Biochemist: A lysine juts from a helix of our target, a glutathione S-transferase from Bacteroidota, beside a hydrophobic patch. The binder is an antibody Fv, with each chain numbered sequentially rather than by an antibody scheme.

Target: MNLIYHIVSAADWARQESQPSYEATSLQTEGFIHLSTKEQVAGTLSRYYQHVPDLLLLHVDTDKLTSDLRYELATNQEPFPHLYGPLNKEAVVQIDTLTGQSSL

Starting Fv: VH: EVQLVQSGAEVKKPGESLKISCKGSGYTFTDYNIGWVRQMPGKGLEWMGDIHPWFSLIYYSEKFKVQVTISADKSISTAYLQWSSLKASDTAMYYCARQLGNNVDAFAYWGQGTLVTVSS VL: DIVMTQTPLSLSVTPGQPASISCRSSQSLLEVLGKNYLHWYLQKPGQSPQLLIYEASNRFEGVPDRFSGSGSGTDFTLKISRVEAEDVGVYYCMQTRLTPATFGQGTKVEIK

A model of the two together, with the target as the first chain:
Amino acid sequence: MNLIYHIVSAADWARQESQPSYEATSLQTEGFIHLSTKEQVAGTLSRYYQHVPDLLLLHVDTDKLTSDLRYELATNQEPFPHLYGPLNKEAVVQIDTLTGQSSL
Amino acid sequence: EVQLVQSGAEVKKPGESLKISCKGSGYTFTDYNIGWVRQMPGKGLEWMGDIHPWFSLIYYSEKFKVQVTISADKSISTAYLQWSSLKASDTAMYYCARQLGNNVDAFAYWGQGTLVTVSS
Amino acid sequence: DIVMTQTPLSLSVTPGQPASISCRSSQSLLEVLGKNYLHWYLQKPGQSPQLLIYEASNRFEGVPDRFSGSGSGTDFTLKISRVEAEDVGVYYCMQTRLTPATFGQGTKVEIK
Repeated sequence: MNLIYHIVSAADWARQESQPSYEATSLQTEGFIHLSTKEQVAGTLSRYYQHVPDLLLLHVDTDKLTSDLRYELATNQEPFPHLYGPLNKEAVVQIDTLTGQSSL
Repeated sequence: EVQLVQSGAEVKKPGESLKISCKGSGYTFTDYNIGWVRQMPGKGLEWMGDIHPWFSLIYYSEKFKVQVTISADKSISTAYLQWSSLKASDTAMYYCARQLGNNVDAFAYWGQGTLVTVSS
Repeated sequence: DIVMTQTPLSLSVTPGQPASISCRSSQSLLEVLGKNYLHWYLQKPGQSPQLLIYEASNRFEGVPDRFSGSGSGTDFTLKISRVEAEDVGVYYCMQTRLTPATFGQGTKVEIK
């Protein structure tokens, strides 16, 4: 099992509760969903999710993905997993609450 | 059965360093947060911070952020709380605790506590 | 920081009588998925804290059914329907919605 991770607000996840696939806003604005490797999760939280409450961490099994997964260089020249299409919920094998997130 | 076993009581002098441990067993150590809770003599409970060993995510209460270091060694299923320079005000009971589940952050399993006494 | 206020701070209870402890938070502990990030603990004399109730109303495994939790948002209550001698100790509520996690001041329950 090869796991990658996605950070999503509880509110955004709840809005898509009844759907078989999840679509992050970036799918519409950038053409893909941003994911993180195990090693990238902490940095992603620090850079983009400081002071954001009520976050979930999705554990995504890459072997179960139905959309195209590519590892592409971000602005810091580090490759990140990008999913070109909806995230089928069958691939989400675990959901963690990201507790302890500071609002300041 | 889930168990958290802490290192024994410590008697120290101000300015000394200290590292206390919390060894988890009966579960996959890297799957769950371990938190540290301080209880000063005759006082209530204070959350100090926690660590997720898999992601190396560490959160501190701002009150404790520069006072202590939280760490873990996954190879021996052990979390640590560490001071570089103890103060008399660090005299307290220190507990480690594990969250109930990945999506339930209540502290369900507690260590027995480590009493740290700092006096001149 | 979310301030947790417990009332009363002390209770003397005749064995077999009910007890009720209030916990109020300075901010809502309810998130959009319906979870209340509020938990109750008992610390018996000389012991580590033990979990009683998680997420406002769920009884932890092995906790007697005379303990119940209720409430949502900012106001929460722990009830003991019939206090027993082994229920003596300090009861704490704790929020885990926002860092830093915070505890109430504690409610000392004694038998009179």

What kind of evidence do we have?

Structural biologist: The structures and the direction of every binding change are computed predictions, with no measurement to confirm them.

Biochemist: What happens with heavy-chain Trp54→Glu + light-chain Thr99→Phe?

Structural biologist: Trp54, in CDR-H2, lies against that lysine, target Lys38, and hydrogen-bonds to target Tyr5. Light-chain Thr99, in CDR-L3, bonds to the backbone of target Gly100 and Gln101. The pair is predicted to destabilize the complex greatly. No reliable binding arrangement emerges, so I cannot describe new contacts or divide the blame.

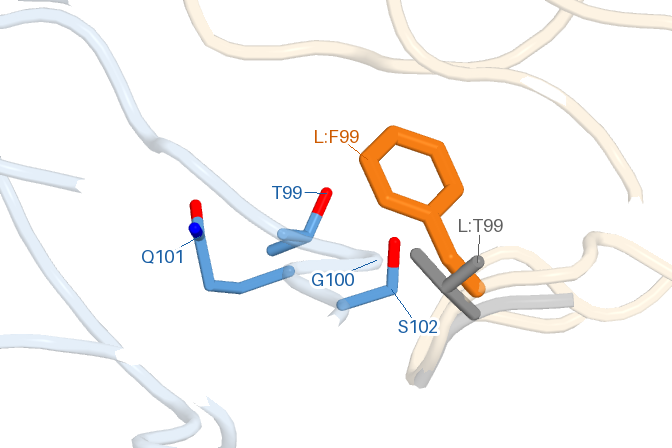
Light-chain Thr99→Phe, with the old side chain gray, the new one orange, and target Thr99 through Ser102 blue. In every panel, a dashed line is a polar contact in that particular model; a bond that most other predictions lack is treated as absent in the text.

Biochemist: And light-chain Arg97→Asn?

Structural biologist: Arg97, in CDR-L3, forms a salt bridge with target Asp54. This edit alone is predicted to destabilize the complex severely. The Fv cannot be placed with confidence, but a short, neutral asparagine presumably lacks both the reach and the charge to pair with that aspartate.

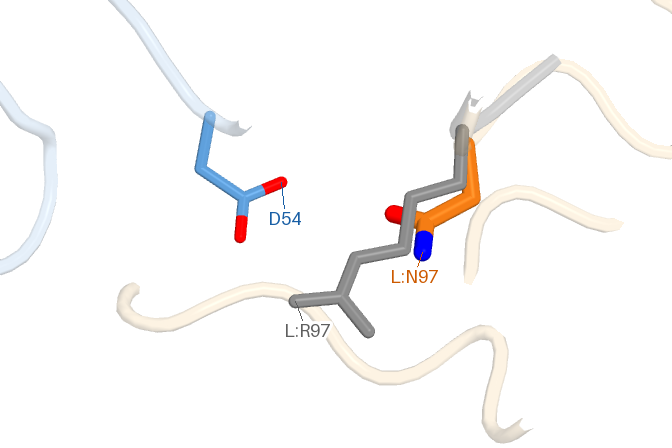
Light-chain Arg97→Asn near target Asp54, overlaid on the baseline pose.

Biochemist: How about heavy-chain Asn102→Lys + light-chain Thr99→Tyr?

Structural biologist: Asn102, in CDR-H3, follows a target strand, hydrogen-bonding to Gln94, touching Asp96 and pairing backbones with Thr97. Light-chain Thr99 holds the loop beyond. The prediction is a destabilized complex. Lysine keeps the Gln94 bond but loses the other contacts, while Tyr99 pairs backbones with target Gly100 and Ser102. New bonds from heavy-chain Asn103 and Asp105 apparently fail to compensate, though either edit could be responsible.

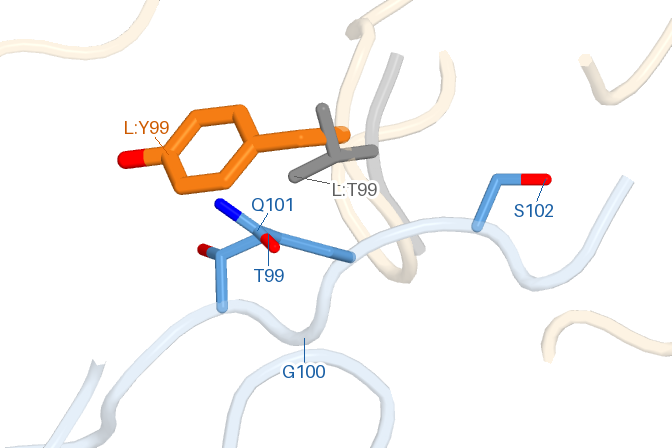
Light-chain Thr99→Tyr beside target Thr99, Gly100, Gln101 and Ser102.

Biochemist: What does heavy-chain Phe55→Ile + Tyr59→His do?

Structural biologist: Both sit in CDR-H2. Phe55 nestles among target Tyr5, Lys38, Val41 and Leu57, and Tyr59 rests on target Gln101. A large destabilization is predicted, with no trustworthy structure to inspect. Isoleucine may fill the hydrophobic patch less well than a broad ring, but the histidine could contribute too.

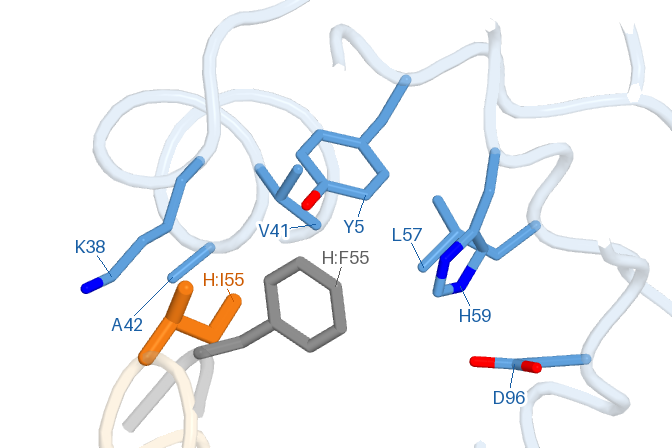
Heavy-chain Phe55→Ile overlaid on the baseline pose, with target residues including Tyr5, Lys38, Val41 and Leu57.

Biochemist: And heavy-chain Asn103→Asp + light-chain Thr99→His?

Structural biologist: Asn103, in CDR-H3, only grazes target Ile95 and Thr97, while the threonine bonds to the target loop's backbone. Together the edits are predicted to stabilize the complex, and this design replaces the start as our baseline. Asp103 makes a backbone hydrogen bond with target Thr97. His99 leans on target Thr99 and makes backbone bonds with target Gly100 and Ser102. Heavy-chain Asp105 gains a bond to target Thr99, although heavy-chain Asn102 releases target Gln94. Better backbone pairing may explain the gain, which belongs to the edits jointly.

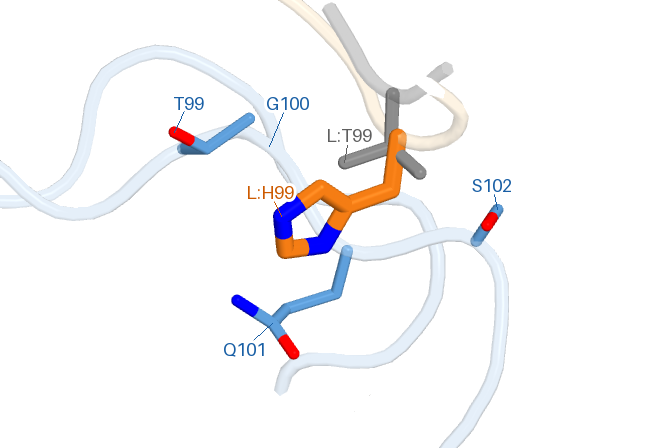
Light-chain Thr99→His alongside target Thr99 through Ser102.

Biochemist: From there, what about heavy-chain Trp54→Asp + light-chain Leu98→Ser?

Structural biologist: Trp54 still meets target Tyr5 and Lys38, and Leu98, in CDR-L3, touches target Pro53 and Gly100. This design is predicted to destabilize the complex sharply. Aspartate forms a salt bridge with Lys38 but gives up the Tyr5 bond, and serine scarcely reaches Gly100. A new charge pair probably cannot repay the loss of two large side chains.

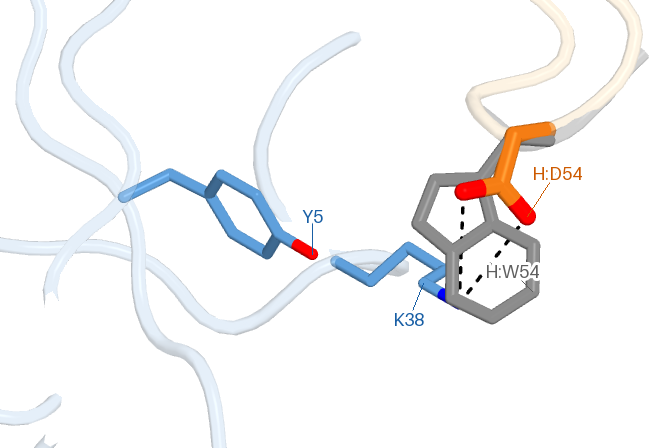
Heavy-chain Trp54→Asp with target Tyr5 and Lys38.

Biochemist: And heavy-chain Trp54→Lys + light-chain His99→Ser?

Structural biologist: This removes the tryptophan from target Tyr5 and Lys38, and the histidine from target Thr99. The complex is predicted to be strongly destabilized, and its geometry is uncertain. Repulsion between the new lysine and Lys38 is plausible, but acidic replacements also appear in losing designs, so the missing ring is the simpler common explanation.

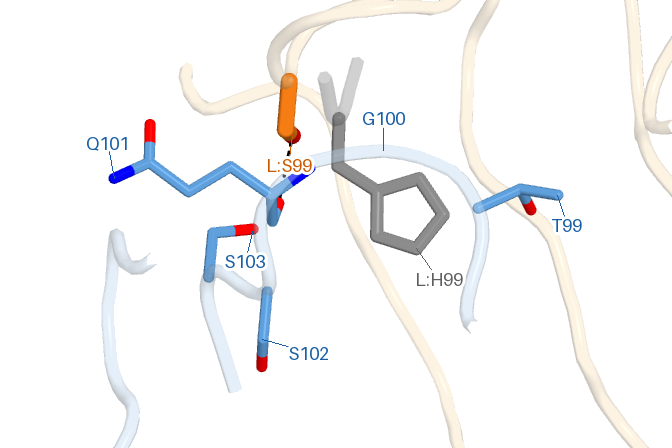
Light-chain His99→Ser beside target Thr99 through Ser103.

Biochemist: What comes of heavy-chain Asp103→Thr + light-chain Glu31→Asp?

Structural biologist: Asp103 has its backbone bond to target Thr97, and Glu31, in CDR-L1, rests against target Asp54. The pair is predicted to stabilize the complex, so both edits join the baseline. Thr103 merely brushes the target strand, and Asp31 remains near the like-charged Asp54. Heavy-chain Asn102 regains its bond to target Gln94, while light-chain Leu33 slips off target Ala14. The restored bond may help, but the contacts do not clearly explain this result.

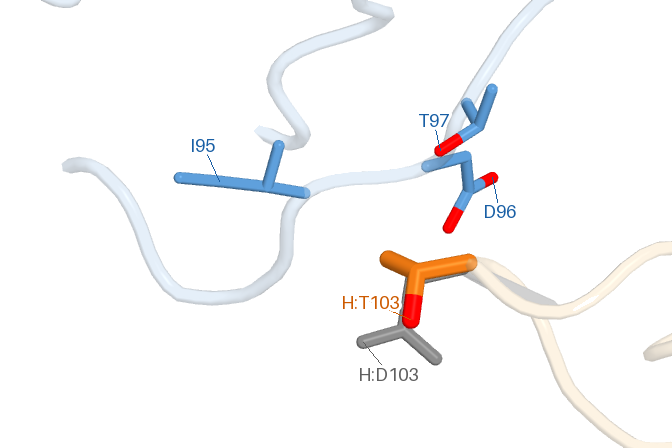
Heavy-chain Asp103→Thr beside target Ile95, Asp96 and Thr97.

Biochemist: How does heavy-chain Asn102→Asp fare?

Structural biologist: Asn102 engages target Gln94, Asp96 and Thr97. Despite the similar shape, the edit is predicted to destabilize the complex greatly, leaving no dependable pose. My inference is that a carboxylate is repelled by Asp96, and it also lacks the amide's ability to donate a hydrogen bond.

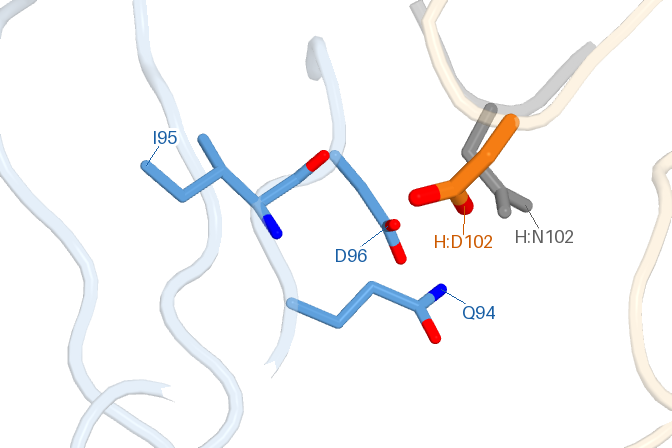
Heavy-chain Asn102→Asp overlaid on the baseline pose, with target Gln94, Ile95 and Asp96.

Biochemist: And light-chain Leu33→Glu + Leu98→Tyr?

Structural biologist: Leu33, in CDR-L1, sits against target Ala10, and Leu98 against target Gly100. The predicted destabilization is large. Glutamate hardly meets the target's Ala10 and Ala14, and tyrosine settles on target Pro53. Heavy-chain Asn102 loses its bond to target Gln94, and light-chain His99 its backbone pairing with target Ser102. A charge probably suits the alanine surface poorly, and the bulky ring may shift its neighbors.

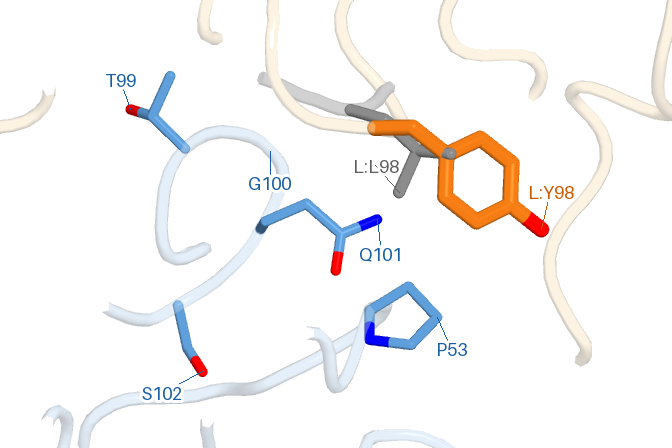
Light-chain Leu98→Tyr with target Pro53 and Thr99 through Ser102.

Biochemist: What about light-chain Leu98→Ser by itself?

Structural biologist: Replacing the leucine that covers target Gly100 is predicted to destabilize the complex. Serine makes only a glancing contact there, light-chain His99 loses its backbone pairing with that glycine, and light-chain Tyr37 moves from target Thr97 to Thr99. Leucine therefore seems to help position the surrounding residues as well as supplying its own packing.

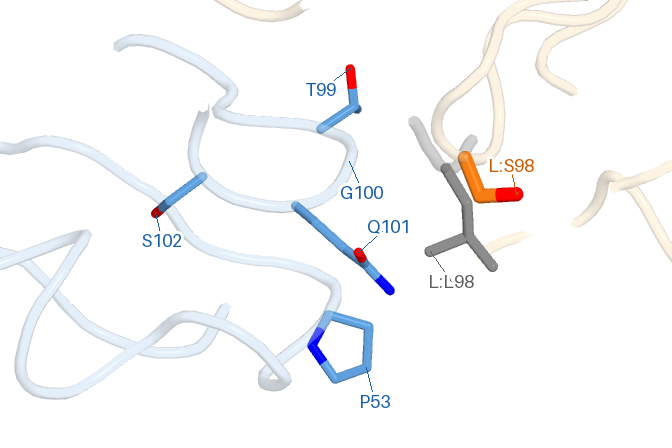
Light-chain Leu98→Ser near target Pro53 and Thr99 through Ser102.

Biochemist: And heavy-chain Trp54→Glu + Thr103→Val?

Structural biologist: Trp54 spans target Tyr5 and Lys38, while Thr103 skims target Ile95 through Thr97. These edits are predicted to destabilize the complex severely. Valine gains packing against target Asp96, and glutamate pairs with Lys38, but the Tyr5 bond disappears. A salt bridge again looks like a poor substitute for the indole, although valine's share is unknown.

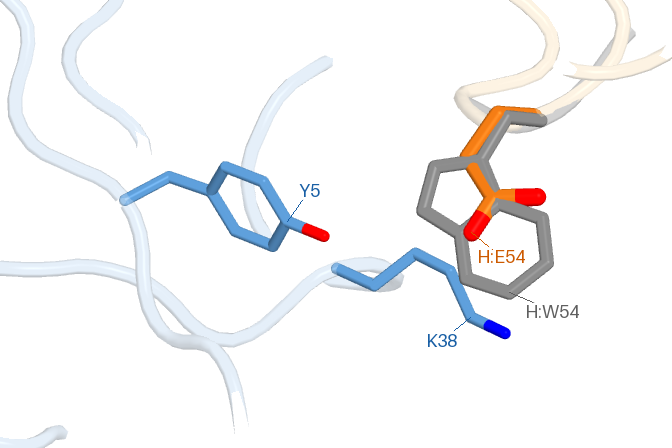
Heavy-chain Trp54→Glu with target Tyr5 and Lys38.

Biochemist: What does heavy-chain Thr103→His do?

Structural biologist: Threonine has just that light contact with the target strand, yet the edit is predicted to destabilize the complex. Histidine retains only a faint touch on target Thr97. Such marginal contacts explain little; perhaps the compact threonine better suits the shape of CDR-H3.

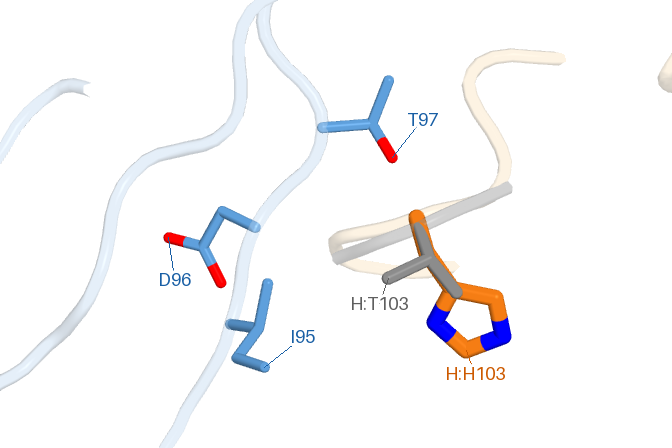
Heavy-chain Thr103→His beside target Ile95, Asp96 and Thr97.

Biochemist: And light-chain Leu33→Ile?

Structural biologist: Leu33 contacts target Ala10 on a helix. Predicted stability is essentially unchanged, so the baseline keeps leucine. Isoleucine makes the same contact, suggesting that this small nonpolar surface accepts either branching pattern.

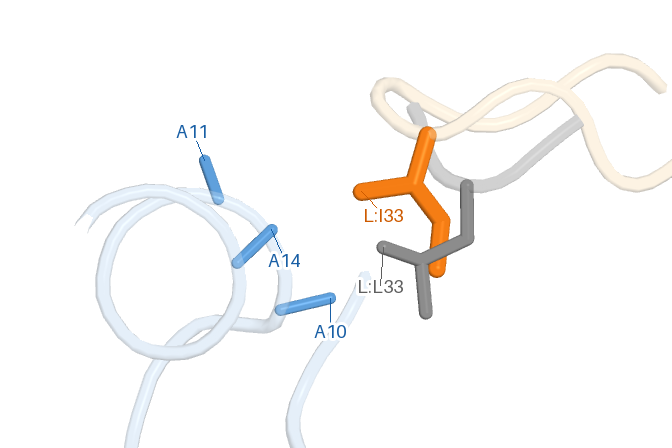
Light-chain Leu33→Ile facing target Ala10, Ala11 and Ala14.

Biochemist: How about heavy-chain Asp105→Asn?

Structural biologist: Asp105, in CDR-H3, hydrogen-bonds to target Thr99. The edit is predicted to stabilize the complex and enters the baseline. Asparagine bonds to the same residue, so the contacts alone do not account for the gain. A neutral amide may cost less to strip of water than a carboxylate whose partner is uncharged.

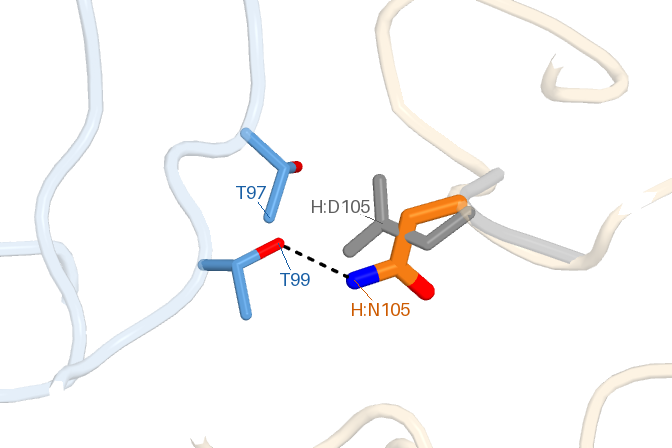
Heavy-chain Asp105→Asn near target Thr97 and Thr99.

Biochemist: And heavy-chain Trp54→Glu + light-chain Leu98→Ser?

Structural biologist: Trp54 holds target Tyr5 and Lys38, and Leu98 now touches target Gly100 and Ser102. The combination is predicted to destabilize the complex, so the baseline stands. Glutamate trades the Tyr5 bond for a salt bridge to Lys38, and serine only skirts the target loop. Both losses likely matter, though only the serine edit has a design of its own for comparison.

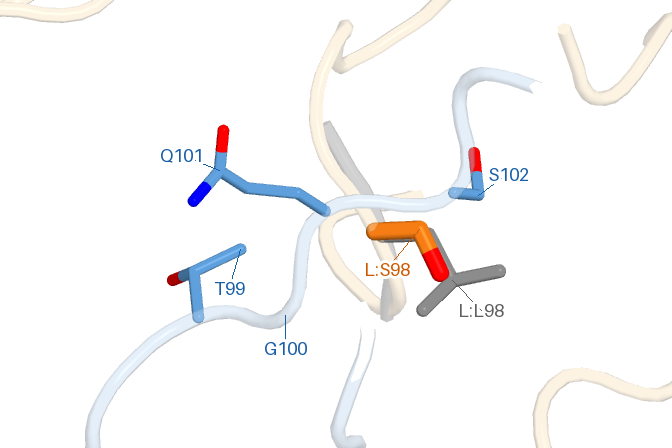
Light-chain Leu98→Ser alongside target Thr99 through Ser102.

Biochemist: Which design comes out best overall?

Structural biologist: The one carrying heavy-chain Asn103→Thr + Asp105→Asn and light-chain Glu31→Asp + Thr99→His relative to the start. Its complex is predicted to be far more stable, with a confidently modelled interface.

Final Fv: VH: EVQLVQSGAEVKKPGESLKISCKGSGYTFTDYNIGWVRQMPGKGLEWMGDIHPWFSLIYYSEKFKVQVTISADKSISTAYLQWSSLKASDTAMYYCARQLGNTVNAFAYWGQGTLVTVSS VL: DIVMTQTPLSLSVTPGQPASISCRSSQSLLDVLGKNYLHWYLQKPGQSPQLLIYEASNRFEGVPDRFSGSGSGTDFTLKISRVEAEDVGVYYCMQTRLHPATFGQGTKVEIK

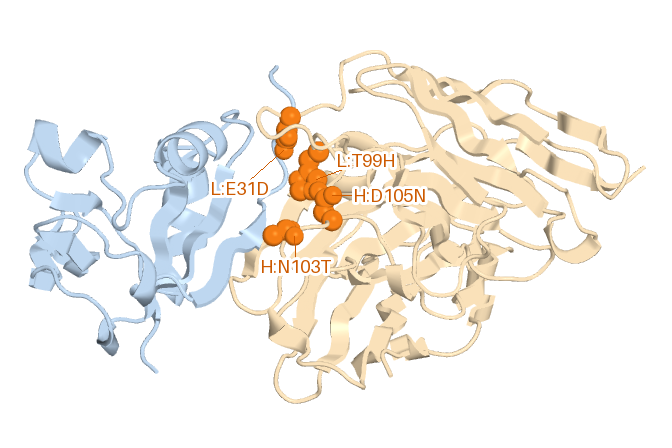
The whole final complex, with the target pale blue, the binder pale orange, and side chains that differ from the start as orange spheres.

Biochemist: So what does this target want from a binder?

Structural biologist: The predictions favor aromatic heavy-chain Trp54 and Phe55 around target Tyr5 and Lys38, although that evidence comes from paired edits. Single edits support positive light-chain Arg97 opposite target Asp54, hydrophobic light-chain Leu98 over target Gly100, and neutral amides at heavy-chain 102 and 105, facing target Gln94 and Thr99. Threonine is preferred to histidine at heavy-chain 103, and either leucine or isoleucine serves at light-chain 33. Light-chain His99, which pairs backbones with the target loop, and light-chain Asp31 are each favored only as part of a pair.

The predictions argue against trading the tryptophan for a charge, placing an acid at heavy-chain 102 beside target Asp96, shrinking light-chain Leu98 to serine, or giving up the arginine's salt bridge.